# Designing an antibody Fv against a Rhizobium helix-turn-helix protein

The target was a helix-turn-helix protein from Rhizobium sp. BK376, and the sequence used may represent a single domain. The site combined helical surface with neighbouring strands and loops, including the charged C-terminal tail. Nothing was tested at the bench: all structures and effects on binding came from computation.

Target sequence: MPPPPLLRAARAILGLTQIQLGEKSGVAHTTVRRLEQSVADVKPETAYKLVLAFSELGIEFARPAAGVGWRLSLRTDKR

Starting Fv: VH: EVQLVESGGGLVKPGGSLKLSCAASGFNIRIQRMSWVRQSPEKRLEWVAEVIVVRNLKYYPDTLTGRFTISRDNAKNTLYLEMTSLRSEDTAMYYCASLLTTKEYWGQGTLVTVSA VL: DIVMTQSPSSLAVSVGEKVTMSCRSSQSLLKEFFGIDALAWFQQKPGQSPKMLIYWASSRASGVPDRFTGSGSGTDFTLTISSVQAEDLAVYYCKQSKSLTTFGGGTKLEIK

Computed backbone of the complex, before any changes:
């Protein structure tokens, strides 16, 4: 699960409210709020739905590896 | 219930222009990744334009070389495809689509015929 | 762009027969974060828009009969129809969504 600051940053980049992100992802907006506050234990399915919604909107997360933490990448125009 | 309805197709001469419309209902296109996909008379499917609407990020295949422009009107919940410098190989059924990973929505298509 | 190659281009079978068709991609379709292959199969019956059958290489879309099975991973994928029905007359397409969407050339299934 991407950490709360990265989730907040991703949503801010898209200019979406928590309600709109909930609508897109199929995750209840109250769960979105909790995940952005780092207080929720969530099922892997819920985390998957949220990250998939971001991916469909051009934001990719990468898990920590090789001494680098969680990463966020923006799909842009052409390369 | 999501519904996508294309319009604006027709017969046009080579070098001509058309603007296609796709009226969406049952969801808000603003939060979607929207696409135009065409199907040739030989039944080949080719995406021709895509927009991540909320970010206004537009993508086109290199082969179309600036002839097609995707756009939208969020207030009308409508997607557009402007086509210029049309060629006979652009003859196809043009579909509006919402391409989700686990569920996709397609319109019924609008026919564009480019013939002298 | 990721090139999608389907084979055969067409085939004809009798009702009740098993059918397999192949889709190959020029690059791996694995989305490592999700542990899934970004490959979908579509059915297009005459006069209709394409309809999703399979997503993530092997997951059956809602309302799709059990006779449709997707398999494979990475660059090699297969759609299998275990017992063809008359209503399965269609063109079948694979599509990748790892990068900018591209489609295979289609496999036309005819019923004899």
């Amino acid at each position: 699960m991407p950490p709360p600051p990265l989730l907040r940053a991703a949503r801010a980049i898209l200019g979406l409210t928590q309600i709109q992100l909930g609508e897109k992802s199929g995750v209840a907006h109250t769960t979105v709020r909790r995940l952005e506050q780092s207080v929720a234990d969530v099922k892997p399915e819920t985390a998957y739905k949220l990250v998939l919604a971001f991916s469909e909107l051009g934001i990719e997360f990468a898990r920590p590896a090789a001494g680098v933490g969680w990463r966020l990448s923006l799909r842009t125009d052409k390369r | 219930e999501v519904q996508l309805v294309e319009s604006g197709g027709g017969l046009v001469k080579p070098g001509g222009s058309l603007k296609l419309s796709c009226a969406a209902s049952g969801f808000n296109i603003r939060i979607q990744r929207m696409s135009w996909v065409r199907q040739s008379p030989e039944k080949r499917l080719e995406w021709v334009a895509e927009v991540i609407v909320v970010r206004n990020l537009k993508y086109y295949p290199d082969t179309l070389t600036g002839r097609f422009t995707i756009s939208r009107d969020n207030a009308k919940n409508t997607l557009y495809l402007e086509m210029t410098s049309l060629r006979s190989e652009d003859t196809a059924m043009y579909y509006c689509a919402s391409l989700l990973t686990t569920k996709e929505y397609w319109g019924q298509g609008t026919l564009v015929t480019v013939s002298a | 762009d990721i090139v999608m190659t389907q084979s055969p281009s067409s085939l004809a079978v009798s009702v009740g027969e098993k059918v397999t068709m192949s889709c190959r991609s020029s690059q791996s379709l694995l989305k490592e974060f999700f542990g899934i292959d970004a490959l979908a199969w579509f059915q297009q019956k005459p006069g209709q828009s394409p309809k999703m059958l399979i997503y993530w290489a092997s997951s059956r879309a809602s309302g799709v009969p059990d006779r449709f099975t997707g398999s494979g991973s990475g660059t090699d994928f297969t759609l299998t129809i275990s017992s063809v029905q008359a209503e399965d007359l269609a063109v079948y397409y694979c599509k990748q969504s790892k990068s900018l969407t591209t489609f295979g050339g289609g496999t036309k299934l005819e019923i004899k």

Residues were numbered sequentially along each chain, without an antibody numbering scheme. Each candidate was made from the running best, initially the starting Fv, and compared with it.

## 1. Heavy-chain L100G/T101L

The binder with heavy-chain L100G/T101L was a stronger predicted hit than the running best. In CDR-H3, Leu100 had only grazed target Lys24 and Glu56, so glycine gave up little. Leu101 lost threonine's side-chain hydrogen bond to target Glu56 but kept the backbone one, and packed against both Glu56 and Leu52. Light-chain Lys31 also gained a salt bridge to target Glu60.

A larger nonpolar side chain may have suited this helix face, while glycine may have given the loop room. Neither change was tested alone, and both were carried forward.

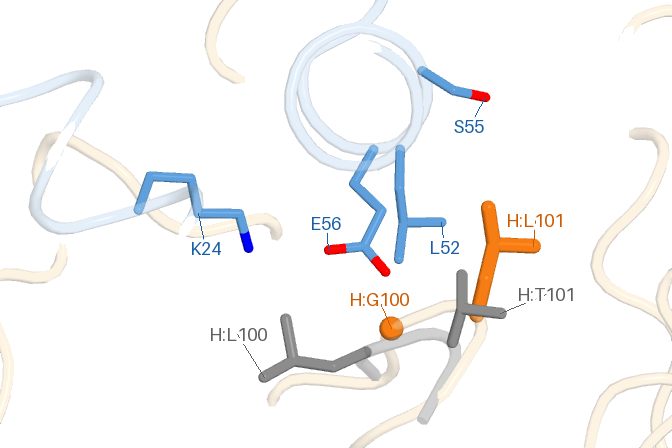
Heavy-chain L100G/T101L near target Lys24, Leu52, Ser55 and Glu56, with old side chains in gray, new ones in orange and target residues in blue. These views use one predicted model apiece and draw its polar contacts as dashes; a bond that most other predictions lack is treated as absent in the text.

## 2. Heavy-chain Q32R/I52V/L57V

Predicted binding under heavy-chain Q32R/I52V/L57V was preserved. In CDR-H1, Arg32 replaced glutamine's hydrogen bond to target Lys24 with a close approach of like charges. In CDR-H2, Val52 packed on target Leu57 where isoleucine had met Arg75, and Val57 lost leucine's contacts with target Thr76 and Asp77. These apparent losses did not explain the unchanged outcome. The running best was retained.

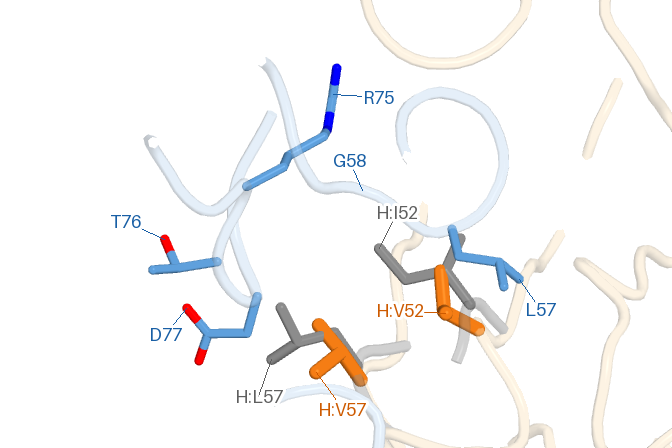
Heavy-chain I52V/L57V with target Leu57, Gly58, Arg75, Thr76 and Asp77.

## 3. Light-chain K31L

Light-chain K31L was modelled, and it appeared to impair binding. Lys31, in CDR-L1, had hydrogen-bonded to target Ser55 and formed a salt bridge with Glu60, whereas leucine made no stable contact. Light-chain Phe34 also lost its packing on target Ser55, and light-chain Trp56 its hydrogen bond to target Tyr48. The position seemed to need lysine's reach and positive charge, and the change was dropped.

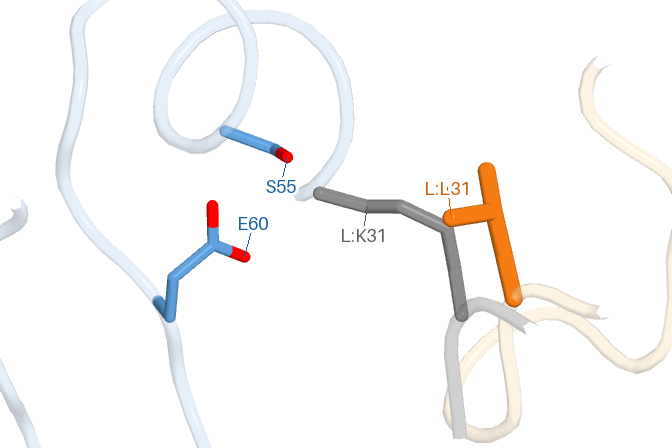
Light-chain K31L with target Ser55 and Glu60.

## 4. Heavy-chain I52Y/Y59D and light-chain K31N

Relative to the running best, heavy-chain I52Y/Y59D with light-chain K31N made a far poorer predicted binder. Light-chain Asn31, short and neutral, lost the bonds to target Ser55 and Glu60. Heavy-chain Asp59 packed on target Lys78, giving up tyrosine's packing on Arg75 and Arg79 and its hydrogen bond to the Thr76 backbone.

Heavy-chain Tyr52 reached beyond target Arg75 to Glu56, Leu57 and Lys78, but heavy-chain Leu101 lost its backbone bond to target Glu56. The bulky ring may have displaced its neighbours, and losing the lysine probably added to the cost. None of the changes was kept.

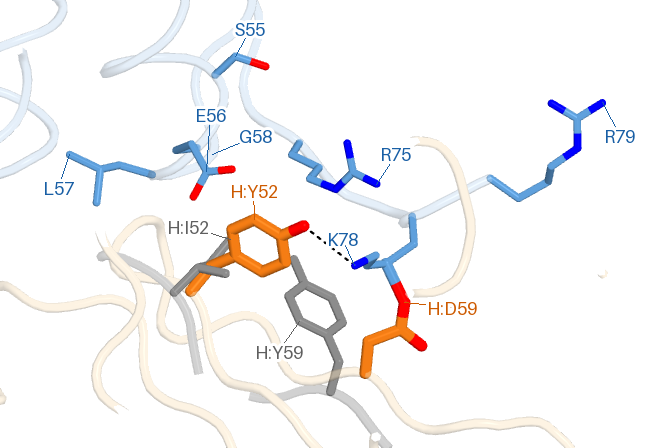
Heavy-chain I52Y/Y59D with target Ser55 through Gly58, Arg75, Lys78 and Arg79.

## 5. Light-chain F34Y

With light-chain F34Y, predicted affinity was greatly lowered relative to the running best. Phe34, in CDR-L1, had lain against target Tyr48, Val51, Leu52 and Ser55. Tyrosine added hydrogen bonds to target Ser55 and Glu60 but no longer packed on Tyr48, which also lost its hydrogen bond to light-chain Trp56.

Accommodating the hydroxyl may have shifted the ring on this largely hydrophobic patch. New hydrogen bonds need not pay for disturbed packing, since polar groups must shed water to form them. Phenylalanine stayed.

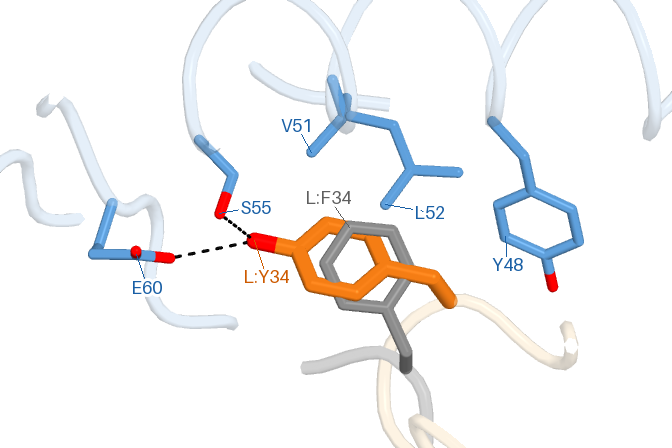
Light-chain F34Y with target Tyr48, Val51, Leu52, Ser55 and Glu60.

## 6. Heavy-chain I31F

The binder with heavy-chain I31F was a weaker predicted hit than the running best. Ile31, in CDR-H1, had packed along target Gln20, Glu23 and Lys24, while phenylalanine met Leu16 and Gln20. Heavy-chain Arg30 lost its hydrogen bond to the target Gly15 backbone, and light-chain Lys31 lost its bonds to target Ser55 and Glu60. The ring may have fitted this helix poorly enough to nudge the whole Fv, and it was not retained.

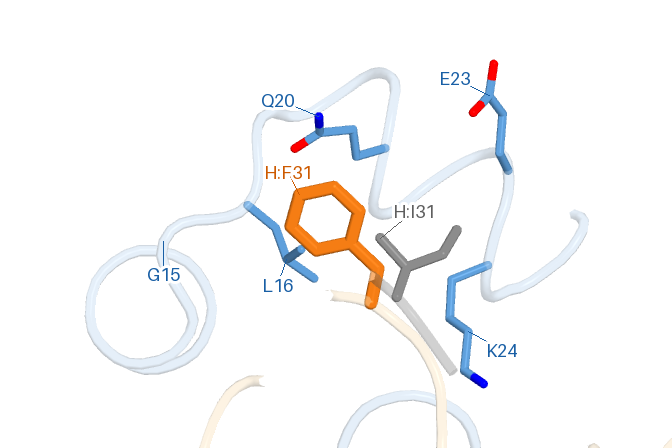
Heavy-chain I31F with target Gly15, Leu16, Gln20, Glu23 and Lys24.

## 7. Heavy-chain R33G/Y59N/T102I

Predicted binding under heavy-chain R33G/Y59N/T102I was impaired. Arg33 had only brushed target Glu56, and glycine made no lasting contact. Asn59 lay loosely by target Arg75 and Lys78, without tyrosine's packing or its bond to the Thr76 backbone. Ile102 packed on target Leu52, which threonine had merely skimmed, while light-chain Lys31 lost its bond to target Ser55. The cost could not be assigned to any one change, and all were discarded.

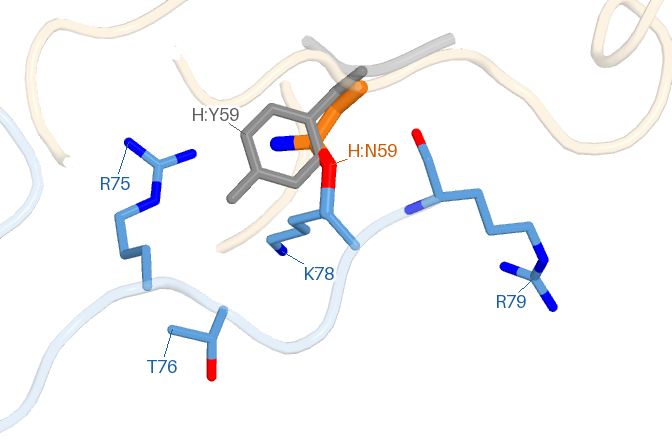
Heavy-chain Y59N with target Arg75, Thr76, Lys78 and Arg79.

## 8. Light-chain F33Y

Light-chain F33Y was modelled, and it appeared to enhance binding. Like phenylalanine, this CDR-L1 tyrosine packed against target Val51, Phe61, Arg63 and Trp70, with its backbone hydrogen-bonded to Arg63. The unchanged contacts did not account for the gain. This pocket apparently accepted a hydroxyl without disturbing the ring, unlike the patch under light-chain Phe34. The candidate became the running best.

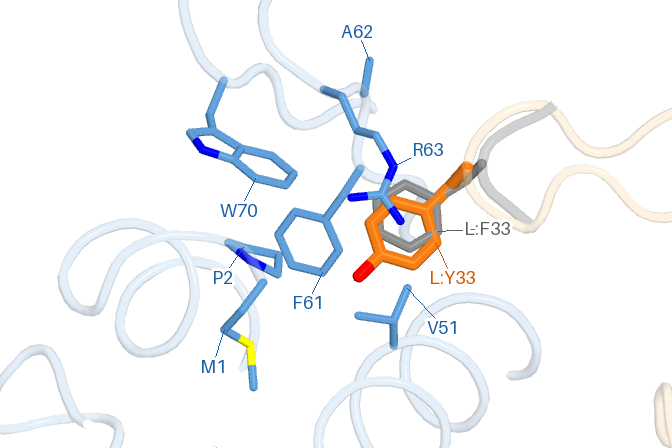
Light-chain F33Y with target Met1, Pro2, Val51, Phe61, Ala62, Arg63 and Trp70.

## 9. Heavy-chain I31D/L57H and light-chain Y33M

Relative to the running best, heavy-chain I31D/L57H with light-chain Y33M made a far poorer predicted binder. The complex could not be placed reliably, so the new contacts were unknown. The changes removed light-chain Tyr33 from its pocket, heavy-chain Leu57 from target Thr76, and heavy-chain Ile31 from target Gln20, Glu23 and Lys24. Disturbing several separate patches at once may have been too much, and the running best stood.

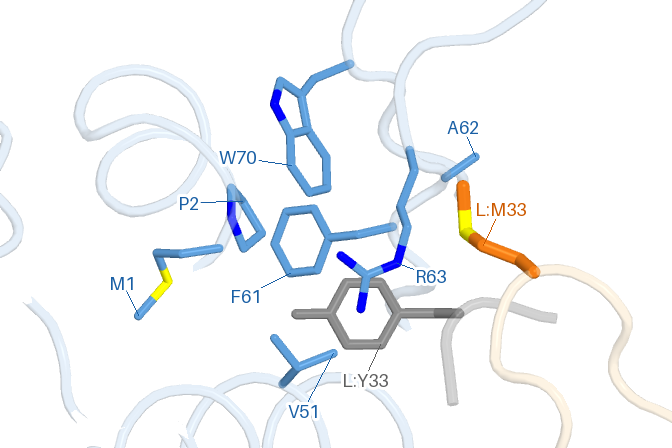
Light-chain Y33M, laid onto the earlier design's pose, with target Met1, Pro2, Val51, Phe61, Ala62, Arg63 and Trp70.

## 10. Heavy-chain R30Y/R33P/Y59S

With heavy-chain R30Y/R33P/Y59S, predicted affinity was raised relative to the running best. Tyr30 gave up arginine's bond to the target Gly15 backbone and only grazed Leu16 and Gln20. Pro33 lightly touched target Lys24 and Glu56, and removed a positive charge from beside Arg75. Ser59 lost tyrosine's packing on target Arg75 through Asp77 and its bond to the Thr76 backbone.

The gains appeared next door. Heavy-chain Leu57 packed on target Arg75, and the heavy-chain Lys58 backbone hydrogen-bonded to target Asp77 and the Lys78 backbone. Less repulsion and more room may have let the tail settle along CDR-H2. A small residue at 59 was probably not sufficient, given the asparagine and aspartate candidates. All three changes were carried forward.

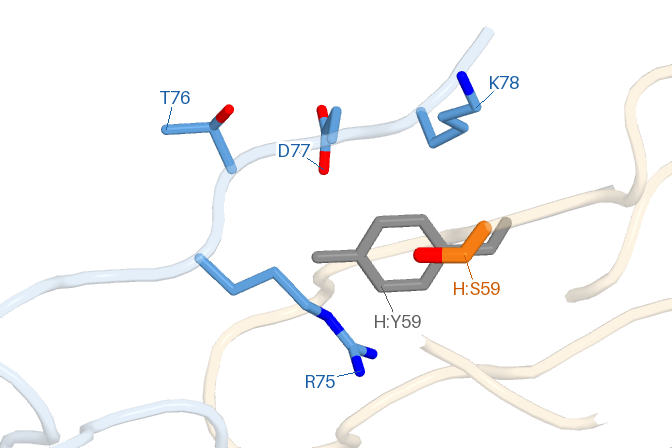
Heavy-chain Y59S with target Arg75, Thr76, Asp77 and Lys78.

## 11. Heavy-chain L57Y

The binder with heavy-chain L57Y was a weaker predicted hit than the running best. Leucine had spanned target Arg75, Thr76 and Asp77, but tyrosine packed only on Asp77, which lost its bond to the heavy-chain Lys58 backbone. Heavy-chain Val53 gained packing on target Leu14 and Leu57, while heavy-chain Val54 and Arg55 left target Leu16 and Leu14, respectively. The ring seemed too bulky for the close fit against the tail, so leucine stayed.

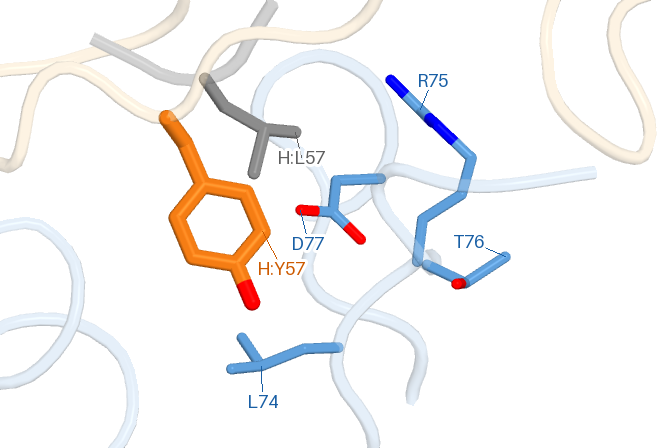
Heavy-chain L57Y with target Leu74, Arg75, Thr76 and Asp77.

## 12. Heavy-chain I52L/T102A

Predicted binding under heavy-chain I52L/T102A was impaired. Leu52 packed on target Leu57 as isoleucine had, but Ala102 lost threonine's packing on target Leu52. Heavy-chain Val53, Val54, Arg55 and Lys58 showed the same gains and losses as in candidate 11. Either the altered branching at 52 or the smaller side chain at 102 could have loosened the fit. Neither was kept.

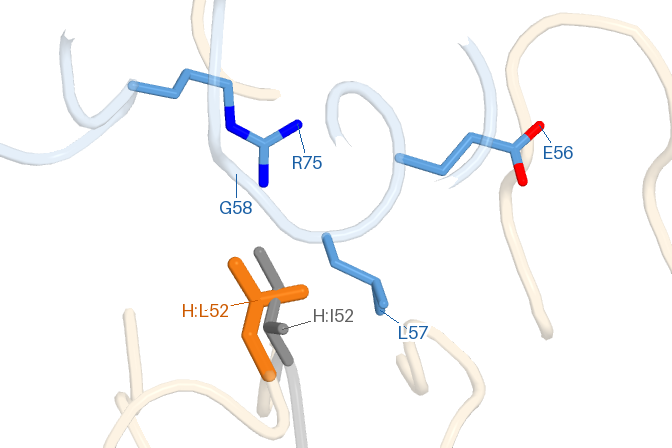
Heavy-chain I52L with target Glu56, Leu57, Gly58 and Arg75.

## 13. Heavy-chain R55T and light-chain Y33D

Heavy-chain R55T with light-chain Y33D was modelled, and it appeared to impair binding severely. No trustworthy arrangement of the complex emerged. Heavy-chain Arg55 had packed on target Leu14 and Leu74 and hydrogen-bonded to the Arg75 backbone, a span probably beyond threonine. Aspartate at light-chain 33 would have put a charge in a largely nonpolar pocket. Either could have been costly, and both were dropped.

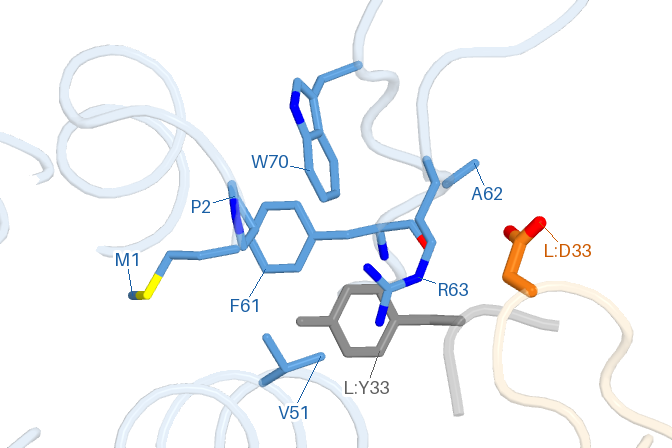
Light-chain Y33D, laid onto the earlier design's pose, with target Met1, Pro2, Val51, Phe61, Ala62, Arg63 and Trp70.

## 14. Heavy-chain G100I and light-chain L100I

Relative to the running best, heavy-chain G100I with light-chain L100I made a far poorer predicted binder. Heavy-chain Ile100 added bulk yet only skimmed target Lys24 and Glu56. In CDR-L3, light-chain Ile100 lost leucine's packing on target Arg75, and heavy-chain Leu57 came away from target Arg75 and Thr76. Beta-branching may have strained either loop, which a new backbone bond from heavy-chain Thr102 to target Glu56 did not offset. The running best was retained.

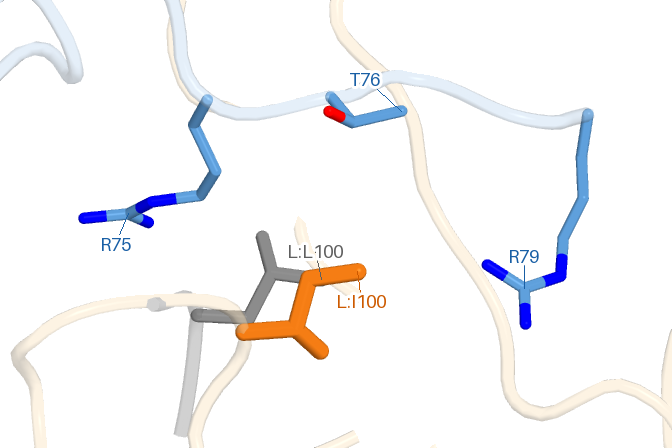
Light-chain L100I, with the old binder laid onto the new pose, beside target Arg75, Thr76 and Arg79.

## 15. Heavy-chain Q32R/P33R/L101E

With heavy-chain Q32R/P33R/L101E, predicted affinity was greatly lowered relative to the running best. Arg32 lost glutamine's hydrogen bond to target Lys24 and put a like charge beside it, while Arg33 sat near target Arg75. Glu101 kept leucine's contacts but brought an acid against target Leu52 and Glu56. Heavy-chain Thr102 and light-chain Leu100 lost their packing on target Leu52 and Arg75, respectively.

Since Q32R had been tolerated in candidate 2, the other charges or their combination were likelier causes. None was carried forward.

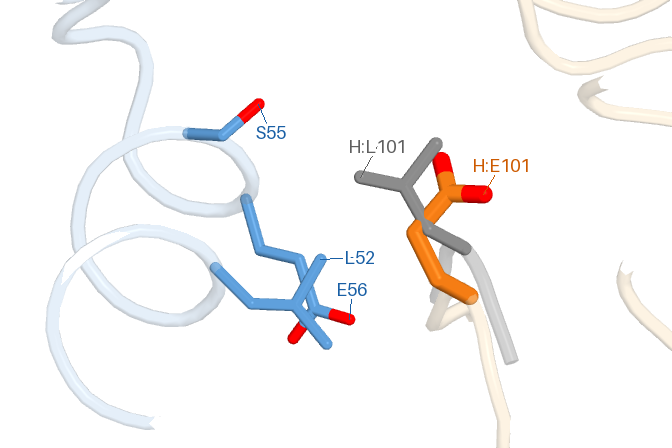
Heavy-chain L101E with target Leu52, Ser55 and Glu56.

## 16. Heavy-chain L57I

The binder with heavy-chain L57I was a predicted hit comparable to the running best. Isoleucine kept the packing on target Arg75 and Thr76 but not Asp77, and heavy-chain Ile52 gained contact with target Arg75. An aliphatic side chain of the same size apparently served equally well, and the running best stood.

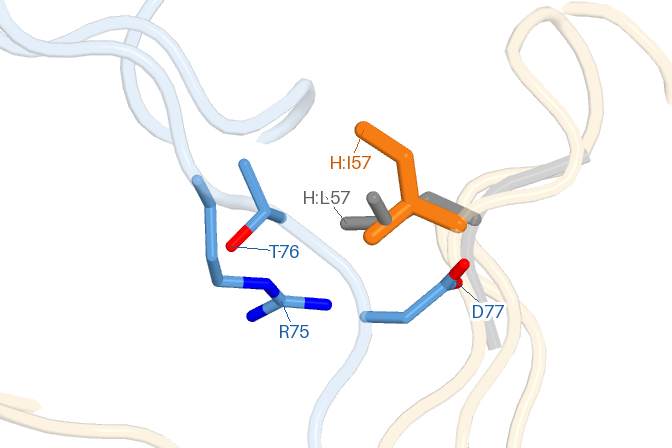
Heavy-chain L57I with target Arg75, Thr76 and Asp77.

## The resulting design and what the target favored

The overall best was candidate 10, carrying heavy-chain R30Y/R33P/Y59S/L100G/T101L and light-chain F33Y. It was predicted to bind far better than the starting Fv, with a confidently modelled interface.

Final Fv: VH: EVQLVESGGGLVKPGGSLKLSCAASGFNIYIQPMSWVRQSPEKRLEWVAEVIVVRNLKSYPDTLTGRFTISRDNAKNTLYLEMTSLRSEDTAMYYCASLGLTKEYWGQGTLVTVSA VL: DIVMTQSPSSLAVSVGEKVTMSCRSSQSLLKEYFGIDALAWFQQKPGQSPKMLIYWASSRASGVPDRFTGSGSGTDFTLTISSVQAEDLAVYYCKQSKSLTTFGGGTKLEIK

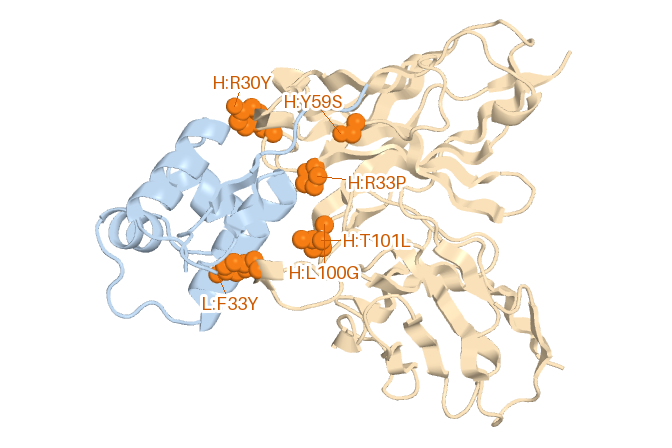
The whole final complex, with the target in pale blue, the binder in pale orange and side chains that differ from the start as orange spheres.

On the light chain, the predictions favored tyrosine at 33 against target Val51, Phe61, Arg63 and Trp70, phenylalanine at 34 on the helix face from target Tyr48 to Ser55, and lysine at 31 to pair with target Glu60. Light-chain Trp56 and Leu100 held target Tyr48 and Arg75, respectively.

On the heavy chain, they favored isoleucine at 31 against target Glu23 and Lys24, and Gly100 with Leu101 near target Leu52 and Glu56. In CDR-H2, Ile52, Val54 and Arg55 covered the target's leucines, while leucine or isoleucine at 57 lay along the tail. Heavy-chain Tyr30, Pro33 and Ser59 were favored as a set. The tail was further held by the backbones of heavy-chain Lys58 and Tyr60, and by salt bridges from heavy-chain Glu50 to target Arg75 and from heavy-chain Asp62 to target Lys78.

The predictions argued against aromatic rings at heavy-chain 31 and 57, a hydroxyl on light-chain Phe34, and loss of light-chain Lys31. Less directly, because the changes came in groups, they disfavored removing the ring at light-chain 33, adding bulk at heavy-chain 100, and placing like charges beside target Arg75 or Glu56.